The target is a DUF3979 domain-containing protein.

Target sequence: MLYEDLETLFQTAPKEDRGGWKYIIQEQNNTFKIVDEILKNQMSVELYFNEYDEVKITLYKDGIPITTMQRIAISKVELDEDEEGIQFVLERMPSRMIRLQLKPYLALEMGPYWEVCDDCE

Starting binder sequence: PRRPPRIRSVSRIVRVPGAPVKLTFDYDEDLDLDDLSALNIRATIAVIPESEVDESELVPGDLDSPKDTDSGGFDALPADILAIARDAIAAARQ

Every structure and binding outcome here is a prediction from a modeled interface, not a measurement.

## Candidate 1: positions 2, 39 and 65

The combination p.Arg2Pro + p.Leu39Lys + p.Ser65Ala leaves predicted binding about unchanged. These binder loop substitutions remove a salt bridge to target Glu115 (position 2) and a hydrogen bond to the backbone of target Pro65 (position 65). Lys39 also puts a positive charge beside target Arg96, where leucine had packed. Binder Arg42 gains contact with target Met97, but the contacts do not clearly explain why the losses cost so little. The starting binder remains the parent sequence.

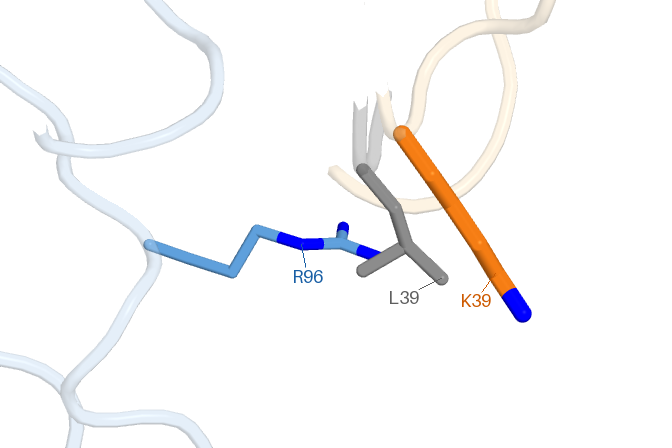
The p.Leu39Lys substitution beside target Arg96, with the old side chain gray, the new one orange and the target residue blue. Each close-up shows one of several predicted models, with close polar atoms joined by dashes; the description keeps to bonds found in a majority of the models.

## Candidate 2: position 47

When p.Val47Leu is introduced into the parent sequence, predicted binding improves. On the binder's third strand, valine rests against target Met43 and Lys61. Leucine keeps Met43, trades Lys61 for target Leu59 and Ile66, and forms a backbone hydrogen bond with target Leu106. Neighboring binder Ile48 now meets target Tyr105. Leucine's extra carbon probably helps it reach this hydrophobic patch. This candidate becomes the parent sequence.

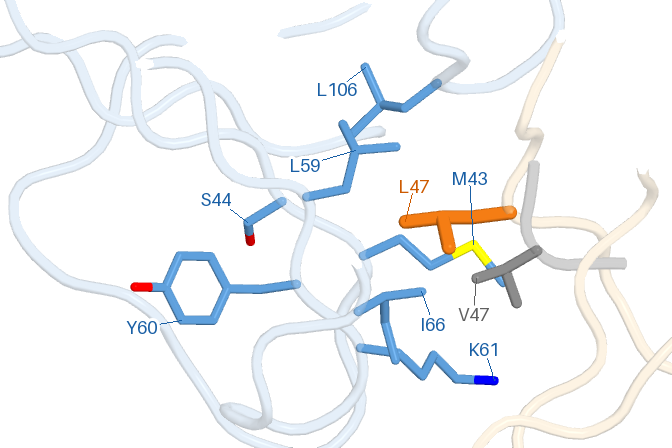
The p.Val47Leu substitution among target Met43, Leu59, Lys61, Ile66 and Leu106.

## Candidate 3: position 70

When p.Asp70Tyr is applied, binding is expected to strengthen. The loop aspartate only grazes target Gln70, whereas tyrosine lies against target Met69 and Met110. Flexible, nonpolar methionines make good partners for an aromatic ring, which plausibly outweighs the packing lost by binder Pro66 and Leu77. The substitution is carried forward.

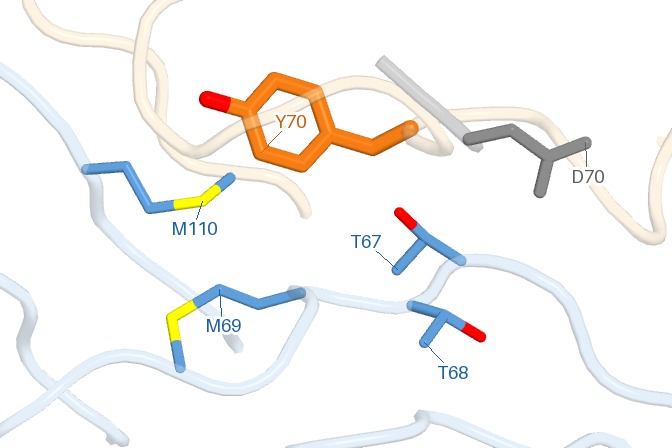
The p.Asp70Tyr substitution near target Met69 and Met110, with the old binder laid onto the new pose.

## Candidate 4: position 46

After p.Ala46Val, predicted affinity is much lower. Both versions of this third-strand residue touch target Ala107, but binder Leu47 loses its backbone hydrogen bond to target Leu106. Valine branches right beside the backbone and may crowd the paired strands, although the contacts alone do not explain so large a drop. Alanine stays.

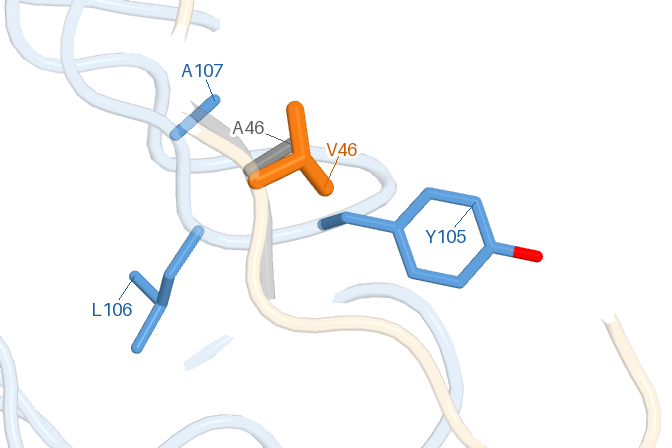
The p.Ala46Val substitution beside target Tyr105, Leu106 and Ala107.

## Candidate 5: positions 39, 46 and 47

For p.Leu39Tyr + p.Ala46Leu + p.Leu47Tyr, the computed effect on binding is strongly unfavorable. Binder Tyr39 gains packing against target Met93 and Arg96, and binder Leu46 reaches target Tyr105. Tyr47, however, sits against target Met43 and Lys61, giving up target Leu59 and Ile66 and the backbone bond to Leu106. Its ring may fit the patch poorly, but no single substitution can be blamed. None is kept.

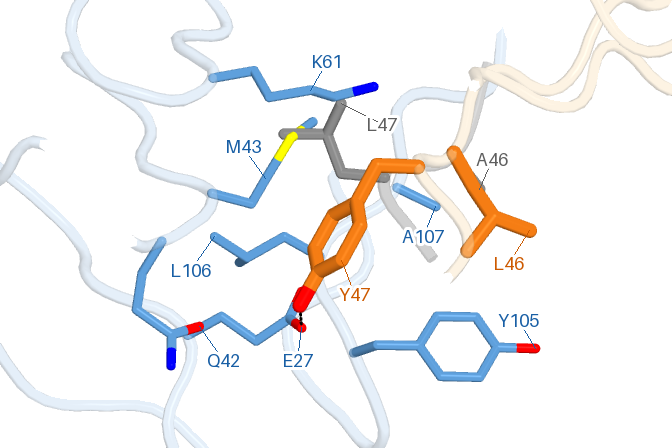
The p.Ala46Leu + p.Leu47Tyr substitutions near target Met43, Lys61, Tyr105, Leu106 and Ala107.

## Candidate 6: position 69

Variant p.Thr69Gln gives a predicted loss of affinity. The loop threonine brushes target Thr67, while glutamine finds no lasting partner. So faint a contact hardly explains the result; perhaps the shorter threonine better supports the loop's shape. The parent sequence stands.

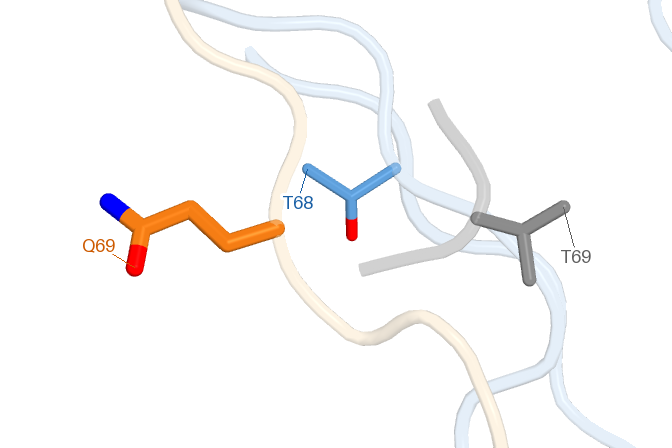
The p.Thr69Gln substitution near target Thr68, with the old binder laid onto the new pose.

## Candidate 7: position 47

The substitution p.Leu47Met weakens predicted binding. Methionine retains leucine's contacts with target Met43, Leu59 and Ile66, keeps the backbone bond to target Leu106, and even adds packing there. Elsewhere, binder Thr44 loses contact with target Glu109. A possible reason for the decline is that a flexible methionine costs more to hold still, so touching more residues need not help. Leucine is retained.

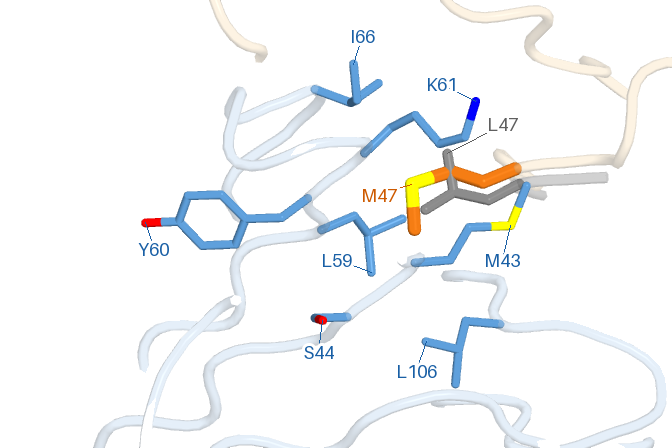
The p.Leu47Met substitution among target Met43, Leu59, Ile66 and Leu106.

## Candidate 8: position 5

When p.Pro5Ile is introduced, modeled binding holds steady. This loop proline has no persistent contact with the target in the parent sequence, and isoleucine only skims target Glu115 and Asp118. A hydrophobic side chain probably has little to gain beside these acidic residues. Proline stays.

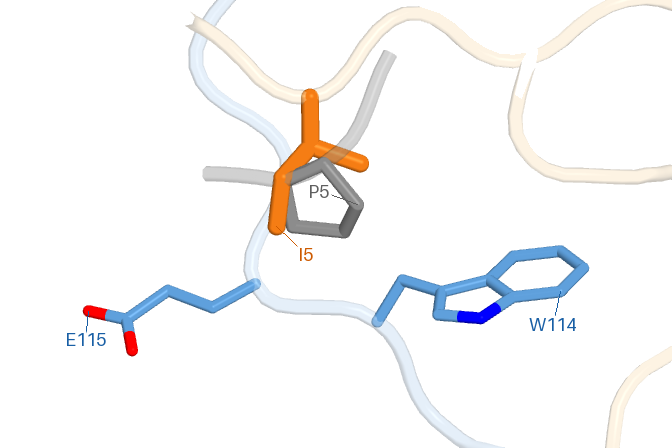
The p.Pro5Ile substitution near target Trp114 and Glu115.

## Candidate 9: position 42

With p.Arg42Leu applied, binding is expected to weaken. This third-strand arginine forms a salt bridge with target Glu109, hydrogen-bonds to the backbone of target Pro112, and packs against a surface that includes target Met97 and Trp114. Leucine touches target Met97, Met110 and Gly111, but its side chain can make neither polar interaction and no longer reaches Trp114. The site appears to suit arginine's combination of length and charge, and Arg42 remains.

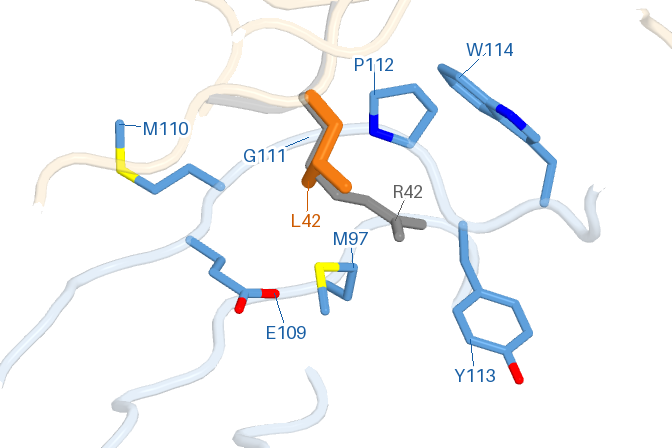
The p.Arg42Leu substitution among target Met97, Glu109, Pro112 and Trp114.

## Candidate 10: positions 26, 39 and 43

After p.Asp26Glu + p.Leu39Lys + p.Ala43Leu, predicted affinity is about the same. On the binder's second strand, Glu26 adds a hydrogen bond to target Trp114 but remains near the like charge of target Glu109. Binder Lys39 is as peripheral as the leucine it replaces. On the third strand, Leu43 preserves alanine's backbone bond to target Met110, an interaction that needs no particular side chain. The parent sequence is unchanged.

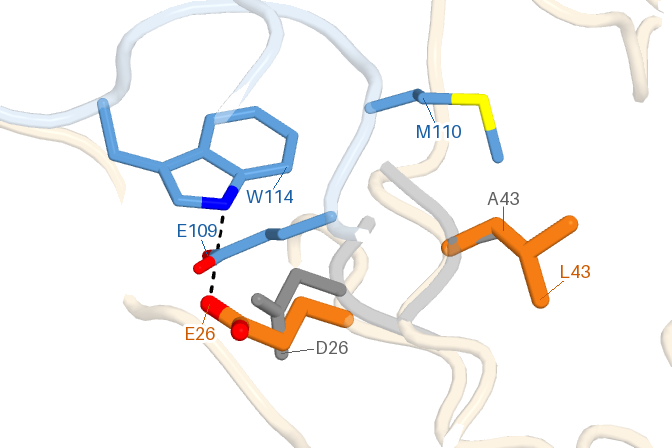
The p.Asp26Glu + p.Ala43Leu substitutions near target Glu109, Met110 and Trp114.

## Candidate 11: position 39

For p.Leu39Glu, the computed effect on binding is essentially neutral. Leucine makes only glancing contact with target Arg96 and Pro112. Glutamate might seem a natural partner for that arginine, but the model shows a hydrogen bond from the binder backbone and no salt bridge. Nearby opposite charges do not necessarily pair, and the substitution is not kept.

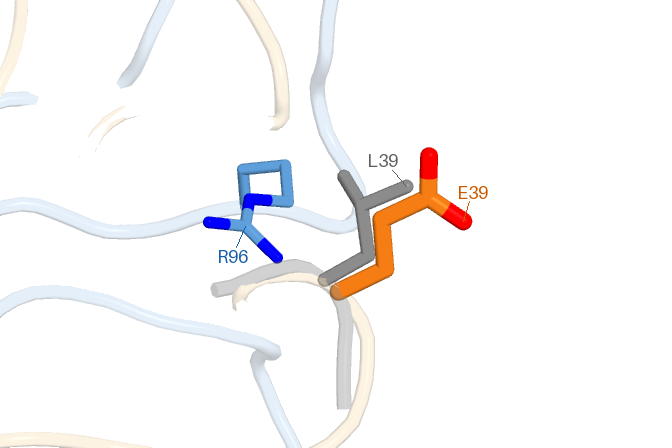
The p.Leu39Glu substitution beside target Arg96.

## Candidate 12: positions 18, 48 and 69

Variant p.Gly18Ser + p.Ile48Val + p.Thr69Ser shows a predicted loss of affinity. All three lie in binder loops. Ser18 loses glycine's backbone hydrogen bond to target Lys61, possibly because serine allows fewer backbone conformations. Val48 still meets target Tyr105, and Ser69 only brushes target Ile66 and Thr67. New contacts with target Cys120 and Glu121 apparently do not compensate. The individual effects cannot be separated, and all three substitutions are dropped.

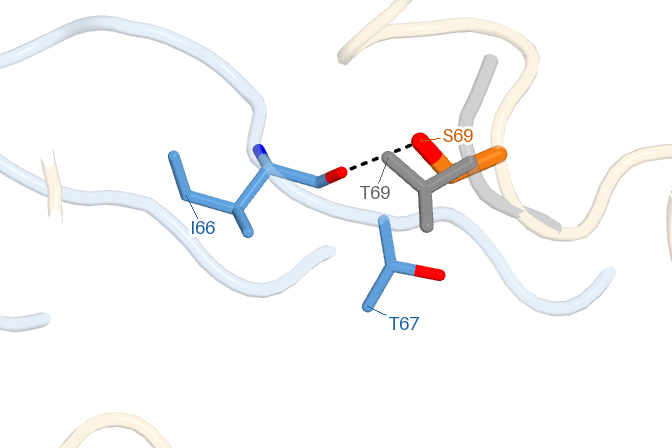
The p.Thr69Ser substitution near target Ile66 and Thr67.

## Candidate 13: positions 43, 66 and 70

The combination p.Ala43Leu + p.Pro66Leu + p.Tyr70His strengthens predicted binding. Where binder Pro66 hardly reaches the target, Leu66 packs against target Thr67 and hydrogen-bonds to it through the binder backbone. His70 gives up tyrosine's methionine contacts for a hydrogen bond to target Thr67 and backbone pairing with target Thr68 and Gln70. Leu43 keeps the backbone bond to target Met110.

Replacing proline frees a backbone amide and relaxes the chain's geometry, which may let this loop lie along the target strand. The credit nevertheless belongs to the group, and all three enter the parent sequence.

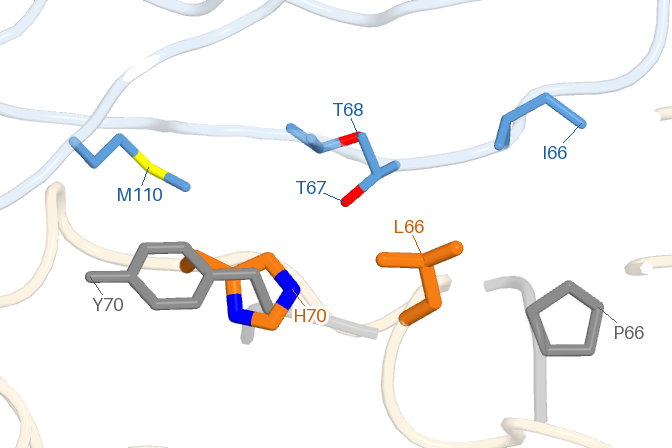
The p.Pro66Leu + p.Tyr70His substitutions near target Ile66, Thr67, Thr68 and Met110, with the old binder laid onto the new pose.

## Candidate 14: position 46

When p.Ala46Glu is introduced into the parent sequence, predicted binding stays level. Glutamate keeps contact with target Ala107, hydrogen-bonds to target Gln101 and leans on target Tyr105, while binder Ile48 loses its own contact with that tyrosine. Gains and losses may cancel. Tolerance of glutamate suggests that valine's problem is shape more than size, although the parent sequences differ. Alanine is retained.

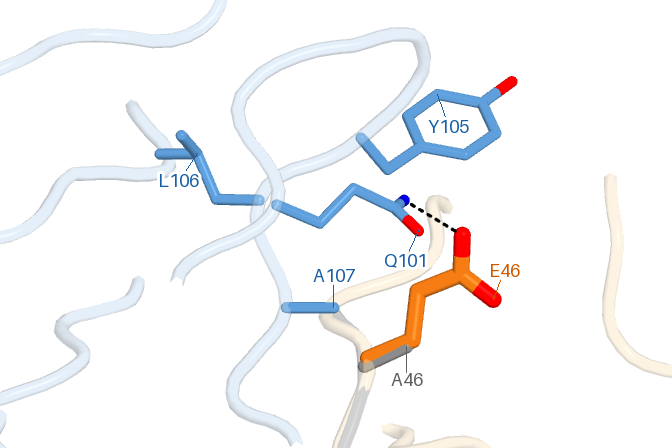
The p.Ala46Glu substitution near target Gln101, Tyr105 and Ala107.

## Candidate 15: positions 42, 47 and 69

When p.Arg42Phe + p.Leu47Tyr + p.Thr69Gln is applied, binding is expected to weaken sharply. Phe42 rests on target Pro112 and Trp114 but lacks arginine's salt bridge and hydrogen bond. Tyr47 again loses target Leu59 and the backbone bond to target Leu106, while Gln69 keeps threonine's contact with target Thr68. Each position has already proved sensitive to a single substitution, so all three may contribute. None is carried forward.

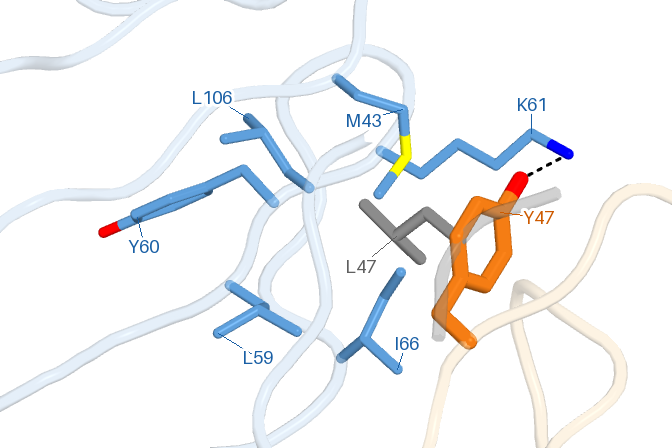
The p.Leu47Tyr substitution among target Met43, Leu59, Lys61, Ile66 and Leu106.

## Candidate 16: position 48

After p.Ile48Met, modeled affinity is about the same. This loop position exchanges packing against target Tyr105 for a backbone hydrogen bond to target Lys61, and binder Leu47 loses its bond to target Leu106. The new bond may compensate; in any case, losing the Leu106 bond does not always bring a penalty. Isoleucine stays.

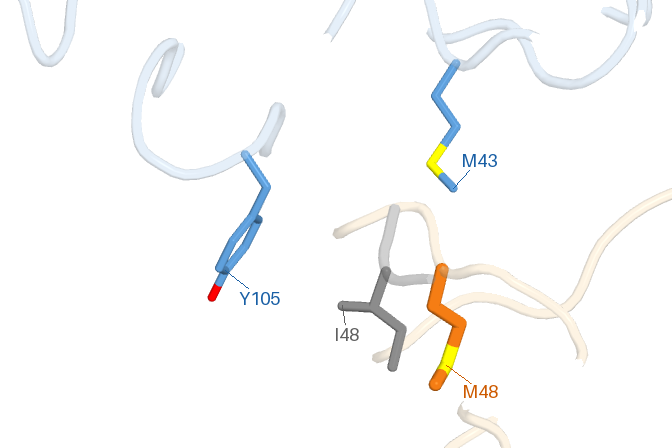
The p.Ile48Met substitution near target Met43 and Tyr105.

## Candidate 17: positions 7, 38 and 67

For p.Ile7Val + p.Ala38Ser + p.Lys67Ala, the predicted effect on binding is unfavorable. Val7, on the binder's first strand, still touches target Trp114. In the loops, Ser38 loses alanine's backbone bond to target Arg96, while Ala67 gains one with target Ile66. Binder Val16 also loses its packing against Ile66, and binder His70 its backbone bond to target Gln70. These scattered losses may outweigh the gain, but none can be assigned to one substitution. The parent sequence stands.

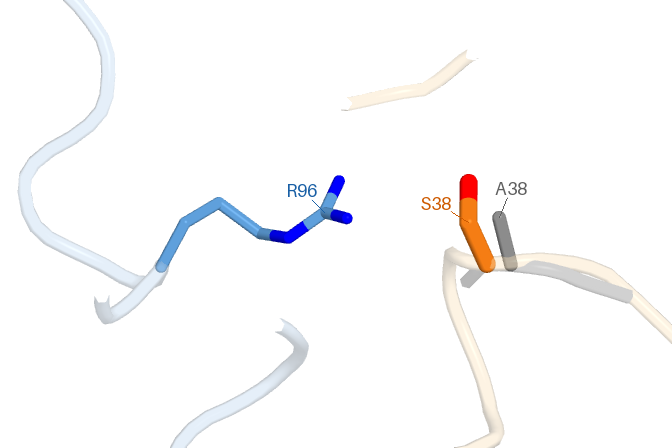
The p.Ala38Ser substitution beside target Arg96.

## Candidate 18: position 67

Variant p.Lys67Ile yields a predicted loss of affinity. Lysine only grazes target Ile66, whereas isoleucine pairs with its backbone, and binder Thr69 pairs with target Thr68. Meanwhile, binder Leu47 loses its bond to target Leu106, and binder Ile48 leaves target Tyr105. Drawing this loop closer may disturb the fit at the end of the third strand. Lysine is kept.

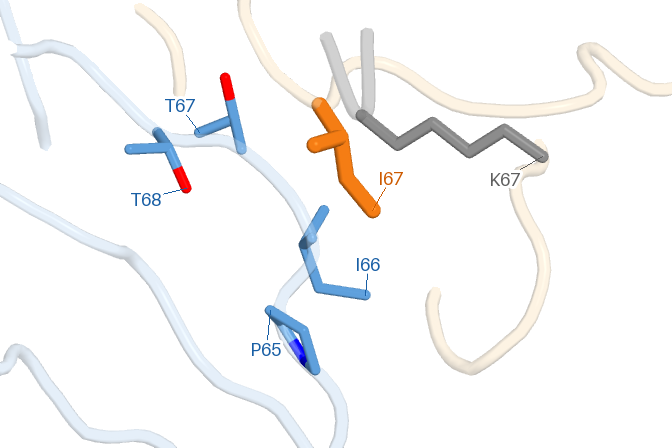
The p.Lys67Ile substitution beside target Pro65, Ile66, Thr67 and Thr68.

## What the predictions favor

Candidate 13 is the best design overall and is predicted to bind far better than the start, from which it differs by p.Ala43Leu + p.Val47Leu + p.Pro66Leu + p.Asp70His.

Final binder sequence: PRRPPRIRSVSRIVRVPGAPVKLTFDYDEDLDLDDLSALNIRLTIALIPESEVDESELVPGDLDSLKDTHSGGFDALPADILAIARDAIAAARQ

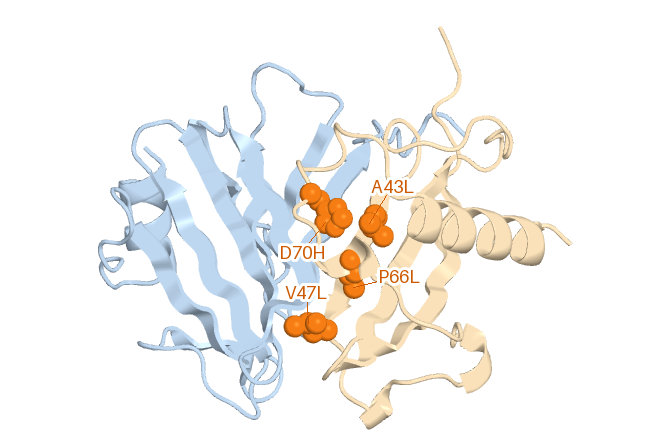
The final complex, with the target pale blue, the binder pale orange and the side chains that differ from the start shown as orange spheres.

The predictions favor a binder whose third strand pairs with the target backbone, joining binder positions 43, 45 and 47 to target Met110, Leu108 and Leu106. At position 47 they favor leucine, a medium-sized, branched hydrophobic residue, against target Met43, Leu59 and Ile66. At position 42 they favor arginine, which pairs with target Glu109 and reaches target Trp114. Position 46 accepts alanine or glutamate, and position 43 appears to accept alanine or leucine.

A second contact region forms where binder loop residues 66 to 70 follow the target strand around Thr67. Tyrosine outperforms aspartate at position 70, and the hydrogen-bonded arrangement of Leu66 and His70, tested together with Leu43, does better still. The substitutions tried alone at positions 5, 39 and 48 make little predicted difference.

The predictions argue against valine at 46, valine or methionine at 47, leucine at 42, isoleucine at 67 and glutamine at 69. Tyrosine at 47 is also suspect, though it appears only in combinations. A new contact is favored only if the interface as a whole benefits, so each local gain should be read alongside what is lost elsewhere.